The surface covered by the binder on the Spirochaetota protein SAMN04487977_10139, a member of the UPF0102 family, comprised one face of a helix, the neighbouring strands and nearby loops. It combined hydrophobic side chains, accessible backbone groups and several charged residues.

Target sequence: MNTKQIGDNGENRAVEYLISNGFAIIERNWRTKGGEVDIIAFKNDTIVFVEVKTLPNGTIDMIQRELNYQKRQRIIKTSKRFLLKHRQYSNSYIRFDVIVIDMPGLEPVYHIENAFTE

Starting minibinder, 72 residues: MLEDELKKIVSEKIDSFLEYLEKNGIKNDKISKWLFAARIGIKNYTKEQLVILAKKLDEKFKKAVEEEKKKR

Predicted structure:
């Protein structure tokens, strides 16, 4: 599998995990000038902005480094733009999650809820 | 082609579920918002993911019907 196929595989596995756990998928690869969010999902009156990371050689410390300050700020900015375009969710809770794919020592699809906040 | 037909079927399931809620006066903000989220996002599902979604829709509908029957 090339790099694109690995990323697409991981994202599809994350989507299937989310659907199986009761989430509805609103958007995938949602882009603005300021950033991109891999998956935008909904469950229990909560909009969840999900970043997917495939880390076959990763460690727990790498998860935090992959979500550095600049990346978190881009995701937060993008989430605000999403909410402006979808006013029906303006009173919903928001959450930022990470799904880690294939990291040694974790489940093959590992869901970190509330990976960061504003 | 089959993917497009499946999207139509799933969209119809969502719309039927919303209609059921309205006809029975069921005020369930959580499920209604979920149904709208799924309908808006339908274009973002692969064929395999639509099958999973359809199963979830059926589960939620069955639960909603069972809960409504208990009130009567």
């Amino acid at each position: 599998m090339n790099t694109k196929q690995i990323g697409d595989n991981g994202e599809n596995r994350a989507v299937e995990y989310l659907i199986s756990n009761g989430f509805a998928i609103i958007e995938r690869n949602w882009r603005t000038k300021g950033g991109e969010v891999d998956i935008i999902a909904f469950k229990n009156d909560t909009i969840v902005f999900v970043e997917v990371k495939t880390l076959p050689n990763g460690t727990i410390d790498m998860i935090q480094r992959e979500l550095n300050y600049q990346k978190r700020q881009r995701i937060i900015k993008t989430s605000k733009r999403f909410l402006l375009k979808h006013r029906q969710y303006s009173n919903s809770y928001i959450r930022f999650d990470v799904i880690v794919i294939d990291m040694p020592g974790l489940e093959p699809v590992y869901h970190i809820e509330n990976a960061f906040t504003e | 082609m089959l993917e497009d037909e499946l999207k139509k079927i799933v969209s119809e399931k969502i719309d039927s579920f919303l209609e059921y809620l309205e006809k029975n006066g069921i005020k369930n903000d959580k499920i209604s918002k979920w149904l709208f989220a799924a309908r808006i996002g339908i274009k973002n599902y692969t064929k395999e993911q639509l099958v999973i979604l359809a199963k979830k829709l059926d589960e939620k509908f069955k639960k909603a019907v069972e809960e409504e029957k208990k009130k009567r």

All structures and changes in binding were computed, not measured in the laboratory. In the starting model, the binder's second helix lay against the target's strands, while the following loop and third helix covered target Ile19 and its surroundings. Each mutant was made from and compared with the best design so far, termed the template.

Leu53→Phe, in the third helix, sharply decreased predicted affinity. The leucine had only grazed target Ile19, whereas phenylalanine rested against both Ile19 and Ala24. Binder Lys33 gained contacts, but hydrogen bonds from binder Asn44 to target Ile26 and from binder Gln49 to target Arg28 were lost, suggesting that the larger ring shifted the binder.

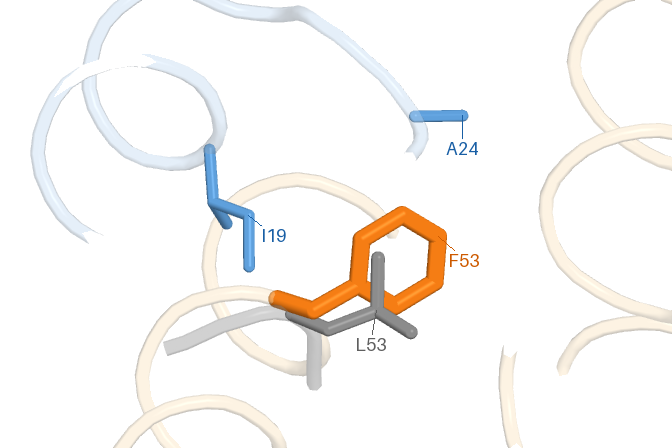
Leu53→Phe beside target Ile19 and Ala24, with the old side chain in gray, the new one in orange and target residues in blue. Throughout, dashed lines are the polar contacts of just the one model drawn; some don't hold up in repeat predictions, and the text doesn't count them.

Lys33→Ile + Lys56→Thr underperformed the template in silico by a wide margin. In the second helix, Lys33 had lain against target Phe42 and formed a salt bridge with Asp45; in the third, Lys56 had contacted target Ile19 and hydrogen-bonded to the Ser20 backbone. The shorter replacements probably could not reproduce these interactions, although the mutant could not be placed reliably.

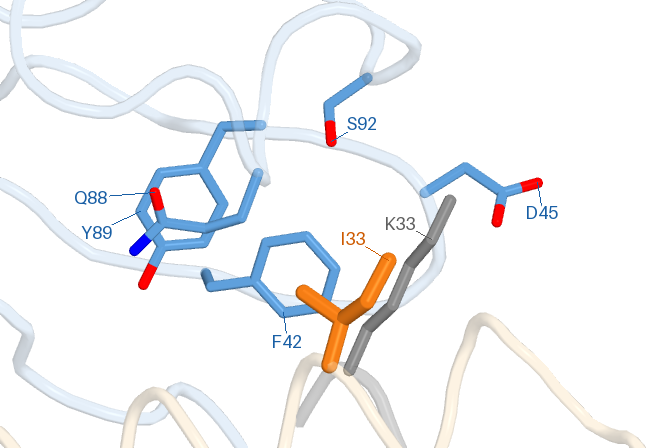
Lys33→Ile with target Phe42, Asp45 and Tyr89.

With Gln49→Tyr + Lys60→His, both in the third helix, predicted affinity decreased greatly, and the binding mode became uncertain. Gln49 had hydrogen-bonded to target Asn12 and Arg28 while resting on Val15, Glu16 and Ile19. Since Lys60 had no stable partner, loss of the glutamine was the likelier cause.

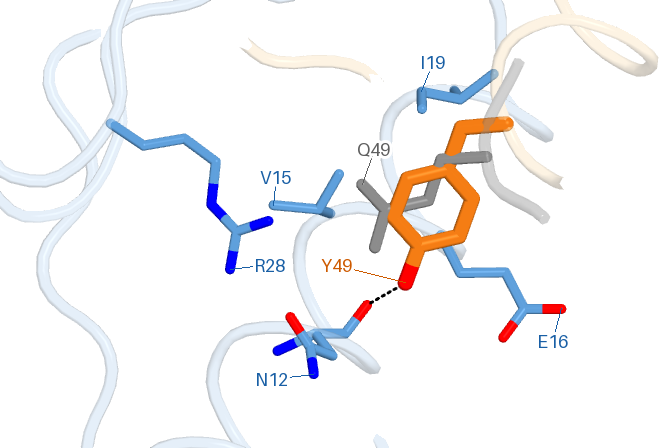
Gln49→Tyr among target Asn12, Val15, Glu16, Ile19 and Arg28.

Gly41→Phe, in the second helix, caused a large decrease in predicted affinity. The glycine had sat just within reach of target Ile25 and Ile26. No dependable complex emerged, plausibly because an aromatic ring could not fit where the helix passed the strand.

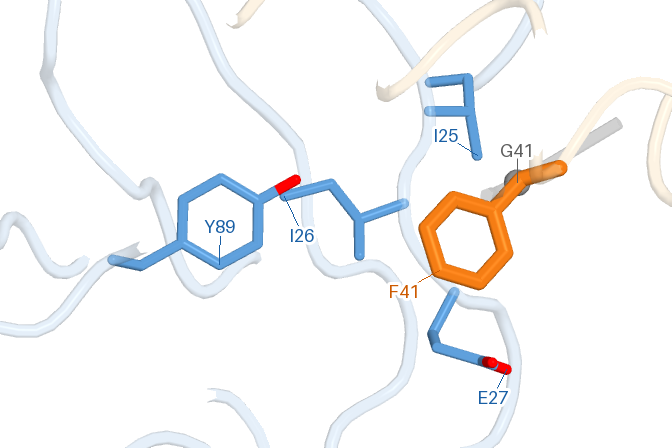
Gly41→Phe near target Ile25, Ile26, Glu27 and Tyr89.

The triple mutant Lys30→Glu + Tyr45→Gln + Gln49→Tyr strongly underperformed in silico. Tyr45, in the binder's loop, had covered target Ile19 and Ile25 and hydrogen-bonded to the Ile25 backbone, whereas glutamine made only marginal contact. The new Tyr49 took over that bond but lacked the original bonds to target Asn12 and Arg28. In the second helix, Glu30 reached the backbone of target Asn44 and Asp45, while binder Lys43 and Asn44 lost contacts along the strand. The new interactions apparently did not compensate for the old.

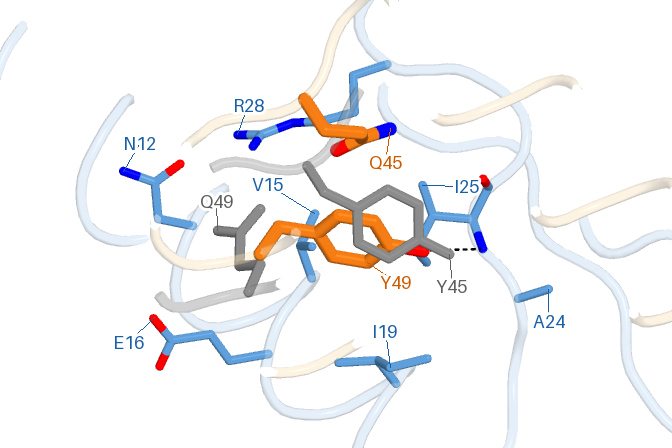
Gln49→Tyr and Tyr45→Gln with target Asn12, Ile19, Ile25 and Arg28.

Predicted affinity decreased steeply with Lys43→Ile, near the end of the second helix. The mutation removed a salt bridge to target Glu27 and left the binder's position unresolved. A branched hydrocarbon was presumably a poor neighbour for that carboxylate.

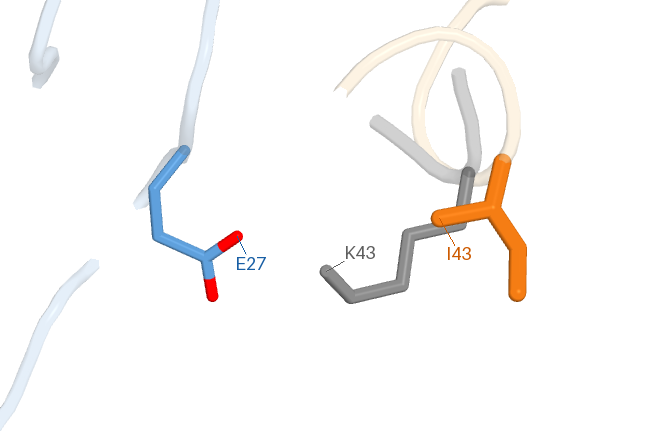
Lys43→Ile opposite target Glu27.

Ile52→Leu, in the third helix, increased predicted affinity, and this mutant became the template. Isoleucine had contacted target Glu16 and Ile19, whereas leucine retained only Glu16, so its own contacts did not explain the gain. Leucine's greater preference for helices may have contributed.

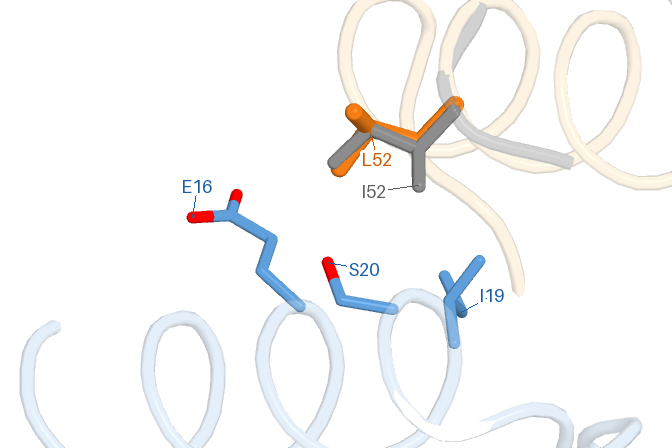
Ile52→Leu beside target Glu16, Ile19 and Ser20.

Lys43→Asn + Leu52→Ile markedly underperformed the new template in silico. Asparagine, short and neutral, did not engage target Glu27. The restored isoleucine regained target Ile19, but binder Gln49 lost a hydrogen bond that it made to target Glu16 in the template. The mutant thus combined a missing salt bridge with reversal of a favourable mutation.

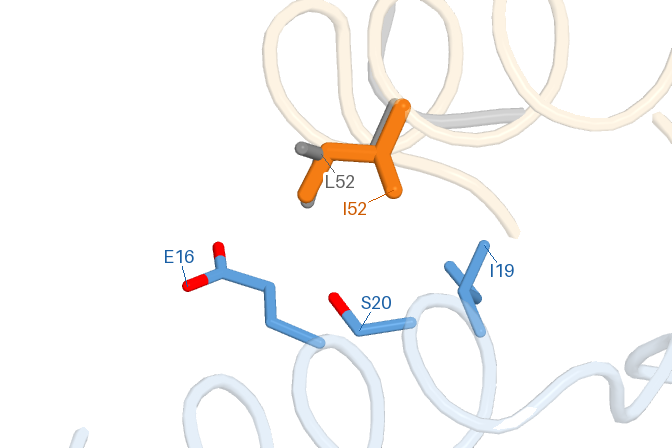
Leu52→Ile with target Glu16, Ile19 and Ser20.

Gly41→Ile + Gln49→Trp + Lys60→Gln greatly decreased predicted affinity and yielded no trustworthy arrangement of the chains. Lys60 had merely brushed target Gly22. Crowding at binder position 41 and loss of the Gln49 hydrogen bonds to target Asn12, Glu16 and Arg28 were more plausible causes, though their effects could not be separated.

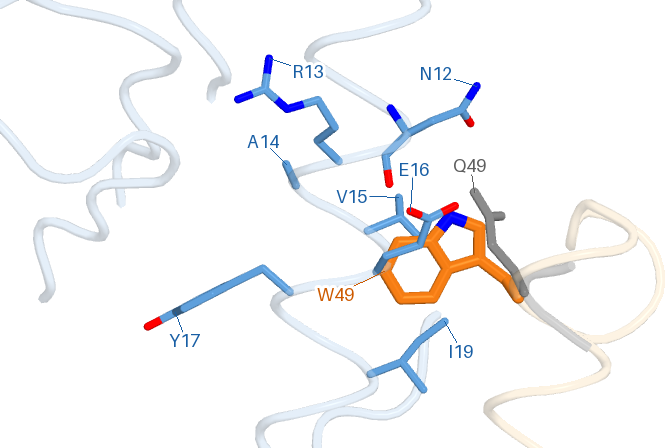
Gln49→Trp, with the mutant laid onto the template's pose, near target Asn12, Val15, Glu16 and Ile19.

Ala38→Gly + Lys43→Ala, both in the second helix, underperformed in silico. Glycine kept the faint contact with target Ala24, but the salt bridge to target Glu27 disappeared. That loss, or glycine's tendency to destabilise helices, may have outweighed new contacts between binder Lys33 and target Tyr89.

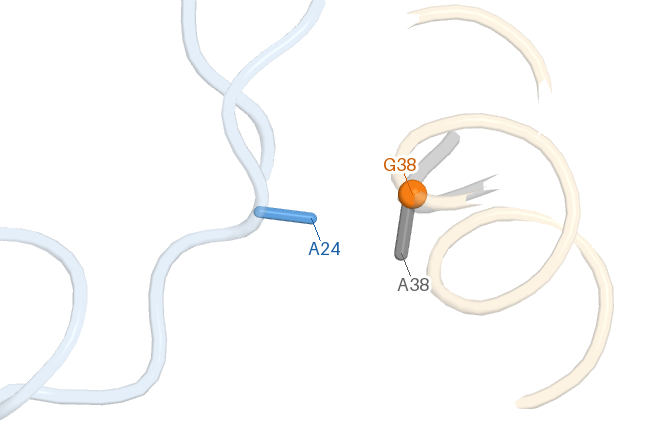
Ala38→Gly next to target Ala24.

A large decrease in predicted affinity followed Asn44→Met + Gln49→Glu, for which the complex was poorly defined. Binder Asn44, at the end of the second helix, had hydrogen-bonded to the backbone of target Ile26 and lain against Glu27 and Arg28. Neither methionine nor charged glutamate has an amide's side-chain hydrogen-bond donor, which offered a likely explanation.

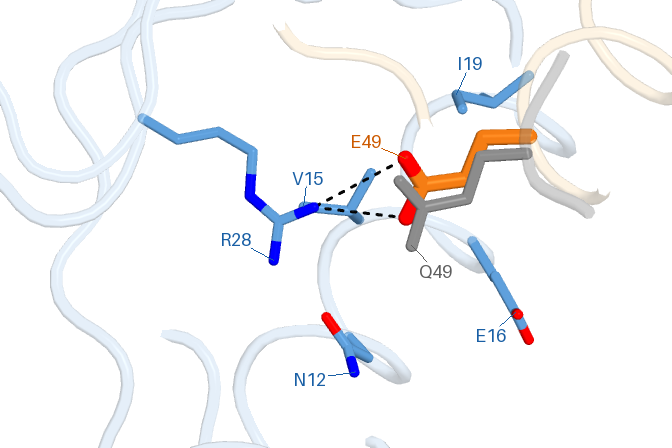
Gln49→Glu among target Asn12, Glu16, Ile19 and Arg28.

The loop mutant Tyr45→Pro underperformed severely in silico and could not be positioned with confidence. Proline lacked the aromatic side chain that had covered target Ile19 and Ile25, and could not donate a hydrogen bond to the Ile25 backbone. It may also have distorted the turn between the helices.

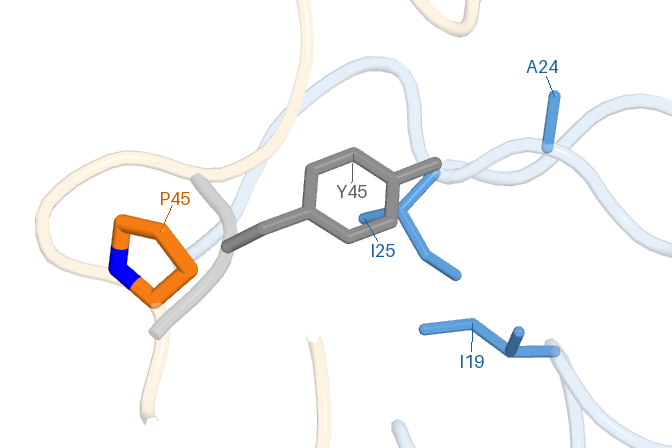
Tyr45→Pro with target Ile19, Ala24 and Ile25.

Ile40→Leu + Lys56→Val outperformed the template in silico, and both mutations were carried forward. In the second helix, Ile40 had only skimmed target Ile26, Gln88 and Tyr89, whereas leucine settled against Ile26. Val56 gave up the hydrogen bond to target Ser20 but stayed on Ile19, which binder Leu52 now also contacted. Better hydrophobic packing was a reasonable interpretation, although neither mutation was tested alone.

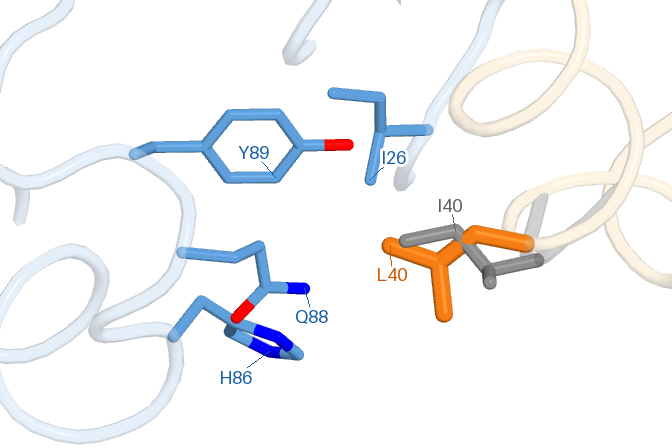
Ile40→Leu near target Ile26, His86, Gln88 and Tyr89.

For Trp34→Met + Gln49→Gly + Leu52→Ile, predicted affinity decreased sharply. Trp34, in the second helix, had hydrogen-bonded to the backbone of target Gly22 and leaned on Phe23 and Ala24; methionine made only glancing contacts. Glycine abolished the hydrogen bonds of Gln49. Ile52 added a contact with target Ser20, which apparently could not offset these losses.

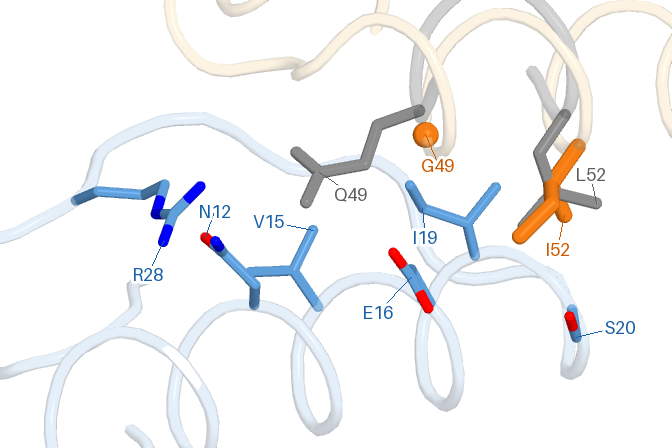
Gln49→Gly and Leu52→Ile with target Asn12, Glu16, Ile19, Ser20 and Arg28.

Glu3→Lys left predicted affinity essentially unchanged, and the template was kept. Neither side chain at this first-helix position made lasting contact with the target, consistent with tolerance of the charge reversal.

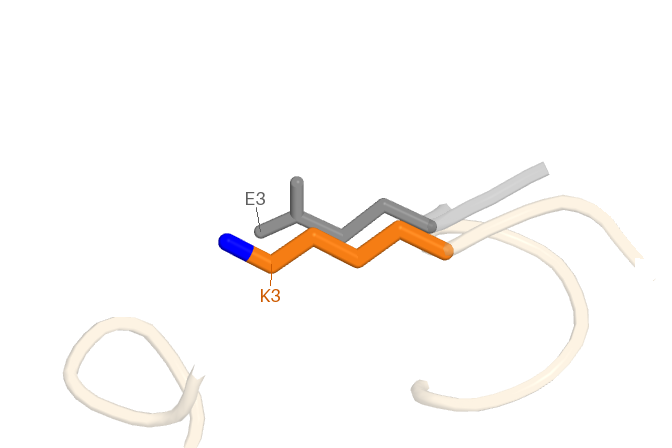
Glu3→Lys, with no target residue close enough to be drawn.

Lys43→Tyr + Asn44→Glu heavily underperformed in silico, with no reliable binding geometry. The pair removed both the positive partner of target Glu27 and the amide that bonded to the backbone of target Ile26. The introduced glutamate may also have been repelled by Glu27.

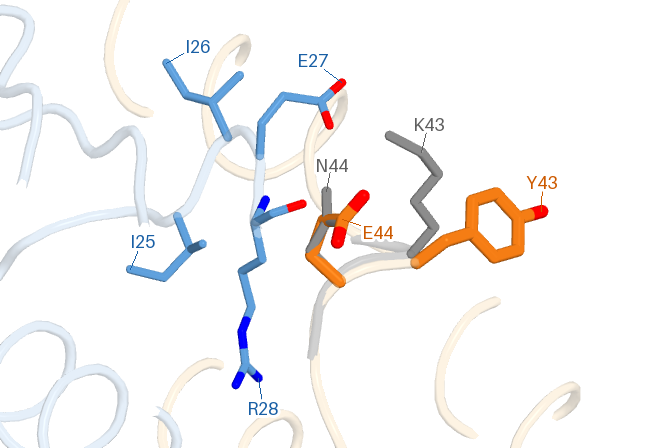
Asn44→Glu and Lys43→Tyr alongside target Ile25, Ile26, Glu27 and Arg28.

Lys30→Ala + Leu52→Ala + Val56→Lys produced a steep decrease in predicted affinity. Ala30 lost the lysine's hydrogen bond to target Asn44, and Ala52 surrendered most of the leucine's contact with target Glu16 and Ile19. Lys56 recovered its bond to target Ser20, and the backbones of binder Lys33 and Ala37 gained bonds to target Tyr89. These additions seemingly counted for less than the interactions removed.

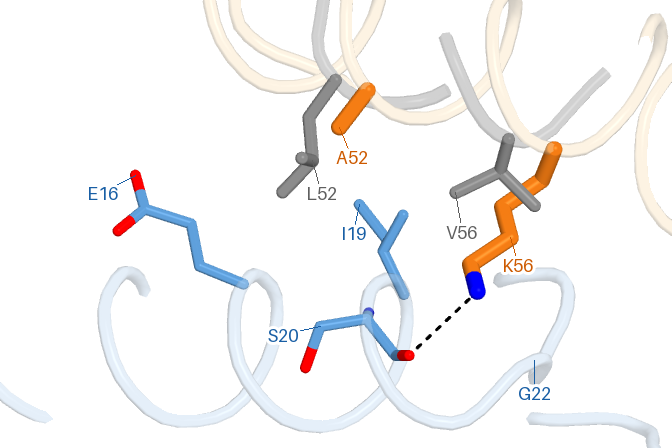
Val56→Lys and Leu52→Ala beside target Glu16, Ile19, Ser20 and Gly22.

With Glu3→Lys + Asp29→Arg + Ala38→Val, predicted affinity increased, and all three mutations entered the template. Valine turned a faint contact with target Ala24 into close packing, although binder Trp34 lost contact with target Phe23. Neither Lys3 nor Arg29, in the second helix, steadily engaged the target. Val38 offered the most direct explanation, but indirect effects of the charge changes could not be excluded.

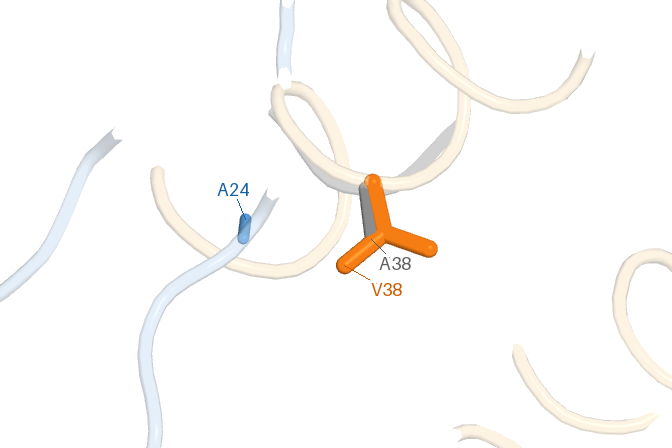
Ala38→Val next to target Ala24.

Asn44→Asp strongly underperformed this template in silico. Aspartate still interacted with target Arg28, but it lost the hydrogen bond to the Ile26 backbone and placed a negative charge near Glu27. Contacts appeared elsewhere, including the salt bridge from binder Lys43 to target Glu27, which this template had lacked. Because asparagine and aspartate are nearly identical in shape, the missing donor and the charge repulsion were the probable causes.

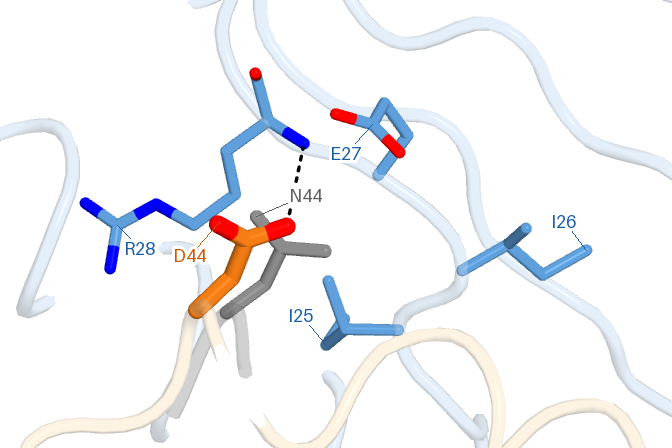
Asn44→Asp alongside target Ile25, Ile26, Glu27 and Arg28.

The best design overall carried Glu3→Lys + Asp29→Arg + Ala38→Val + Ile40→Leu + Ile52→Leu + Lys56→Val. It far outperformed the starting design in silico, and its interface was modelled with confidence.

Final sequence: MLKDELKKIVSEKIDSFLEYLEKNGIKNRKISKWLFAVRLGIKNYTKEQLVLLAKVLDEKFKKAVEEEKKKR

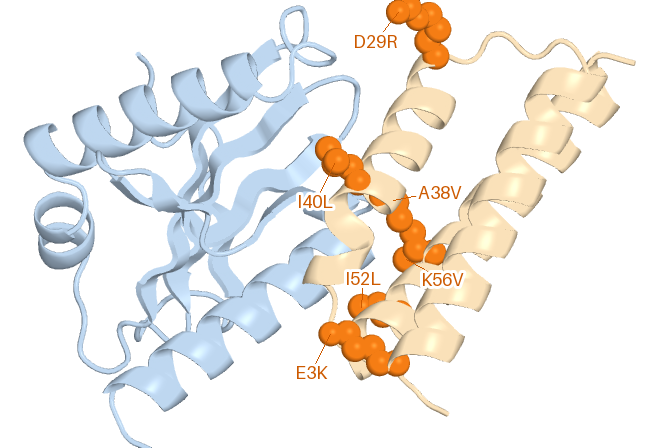
The final complex, with the target in pale blue, the binder in pale orange and side chains that differ from the start as orange spheres.

Taken together, the predictions favoured a binder that combined precise hydrogen bonding with hydrophobic side chains of moderate size. Neutral amides were preferred at binder Asn44, facing the backbone of target Ile26, and at binder Gln49, linking target Asn12, Glu16 and Arg28, although Gln49 was only replaced alongside other residues. Binder Tyr45 and, on less direct evidence, Trp34 suited their sites as aromatics able to bond to the target's backbone. The favoured aliphatic set placed binder Val38 on target Ala24, binder Ala37 and Leu40 on target Ile26, and binder Leu52 and Val56 on target Ile19. Binder Lys33 remained paired with target Asp45, and every mutant lacking Lys43 underperformed in silico, even though its salt bridge was absent from the final model. The predictions disfavoured bulky residues at binder position 41, phenylalanine at 53, proline at 45, negative charge at 44 and mutants that gave up either amide, even when new contacts formed elsewhere.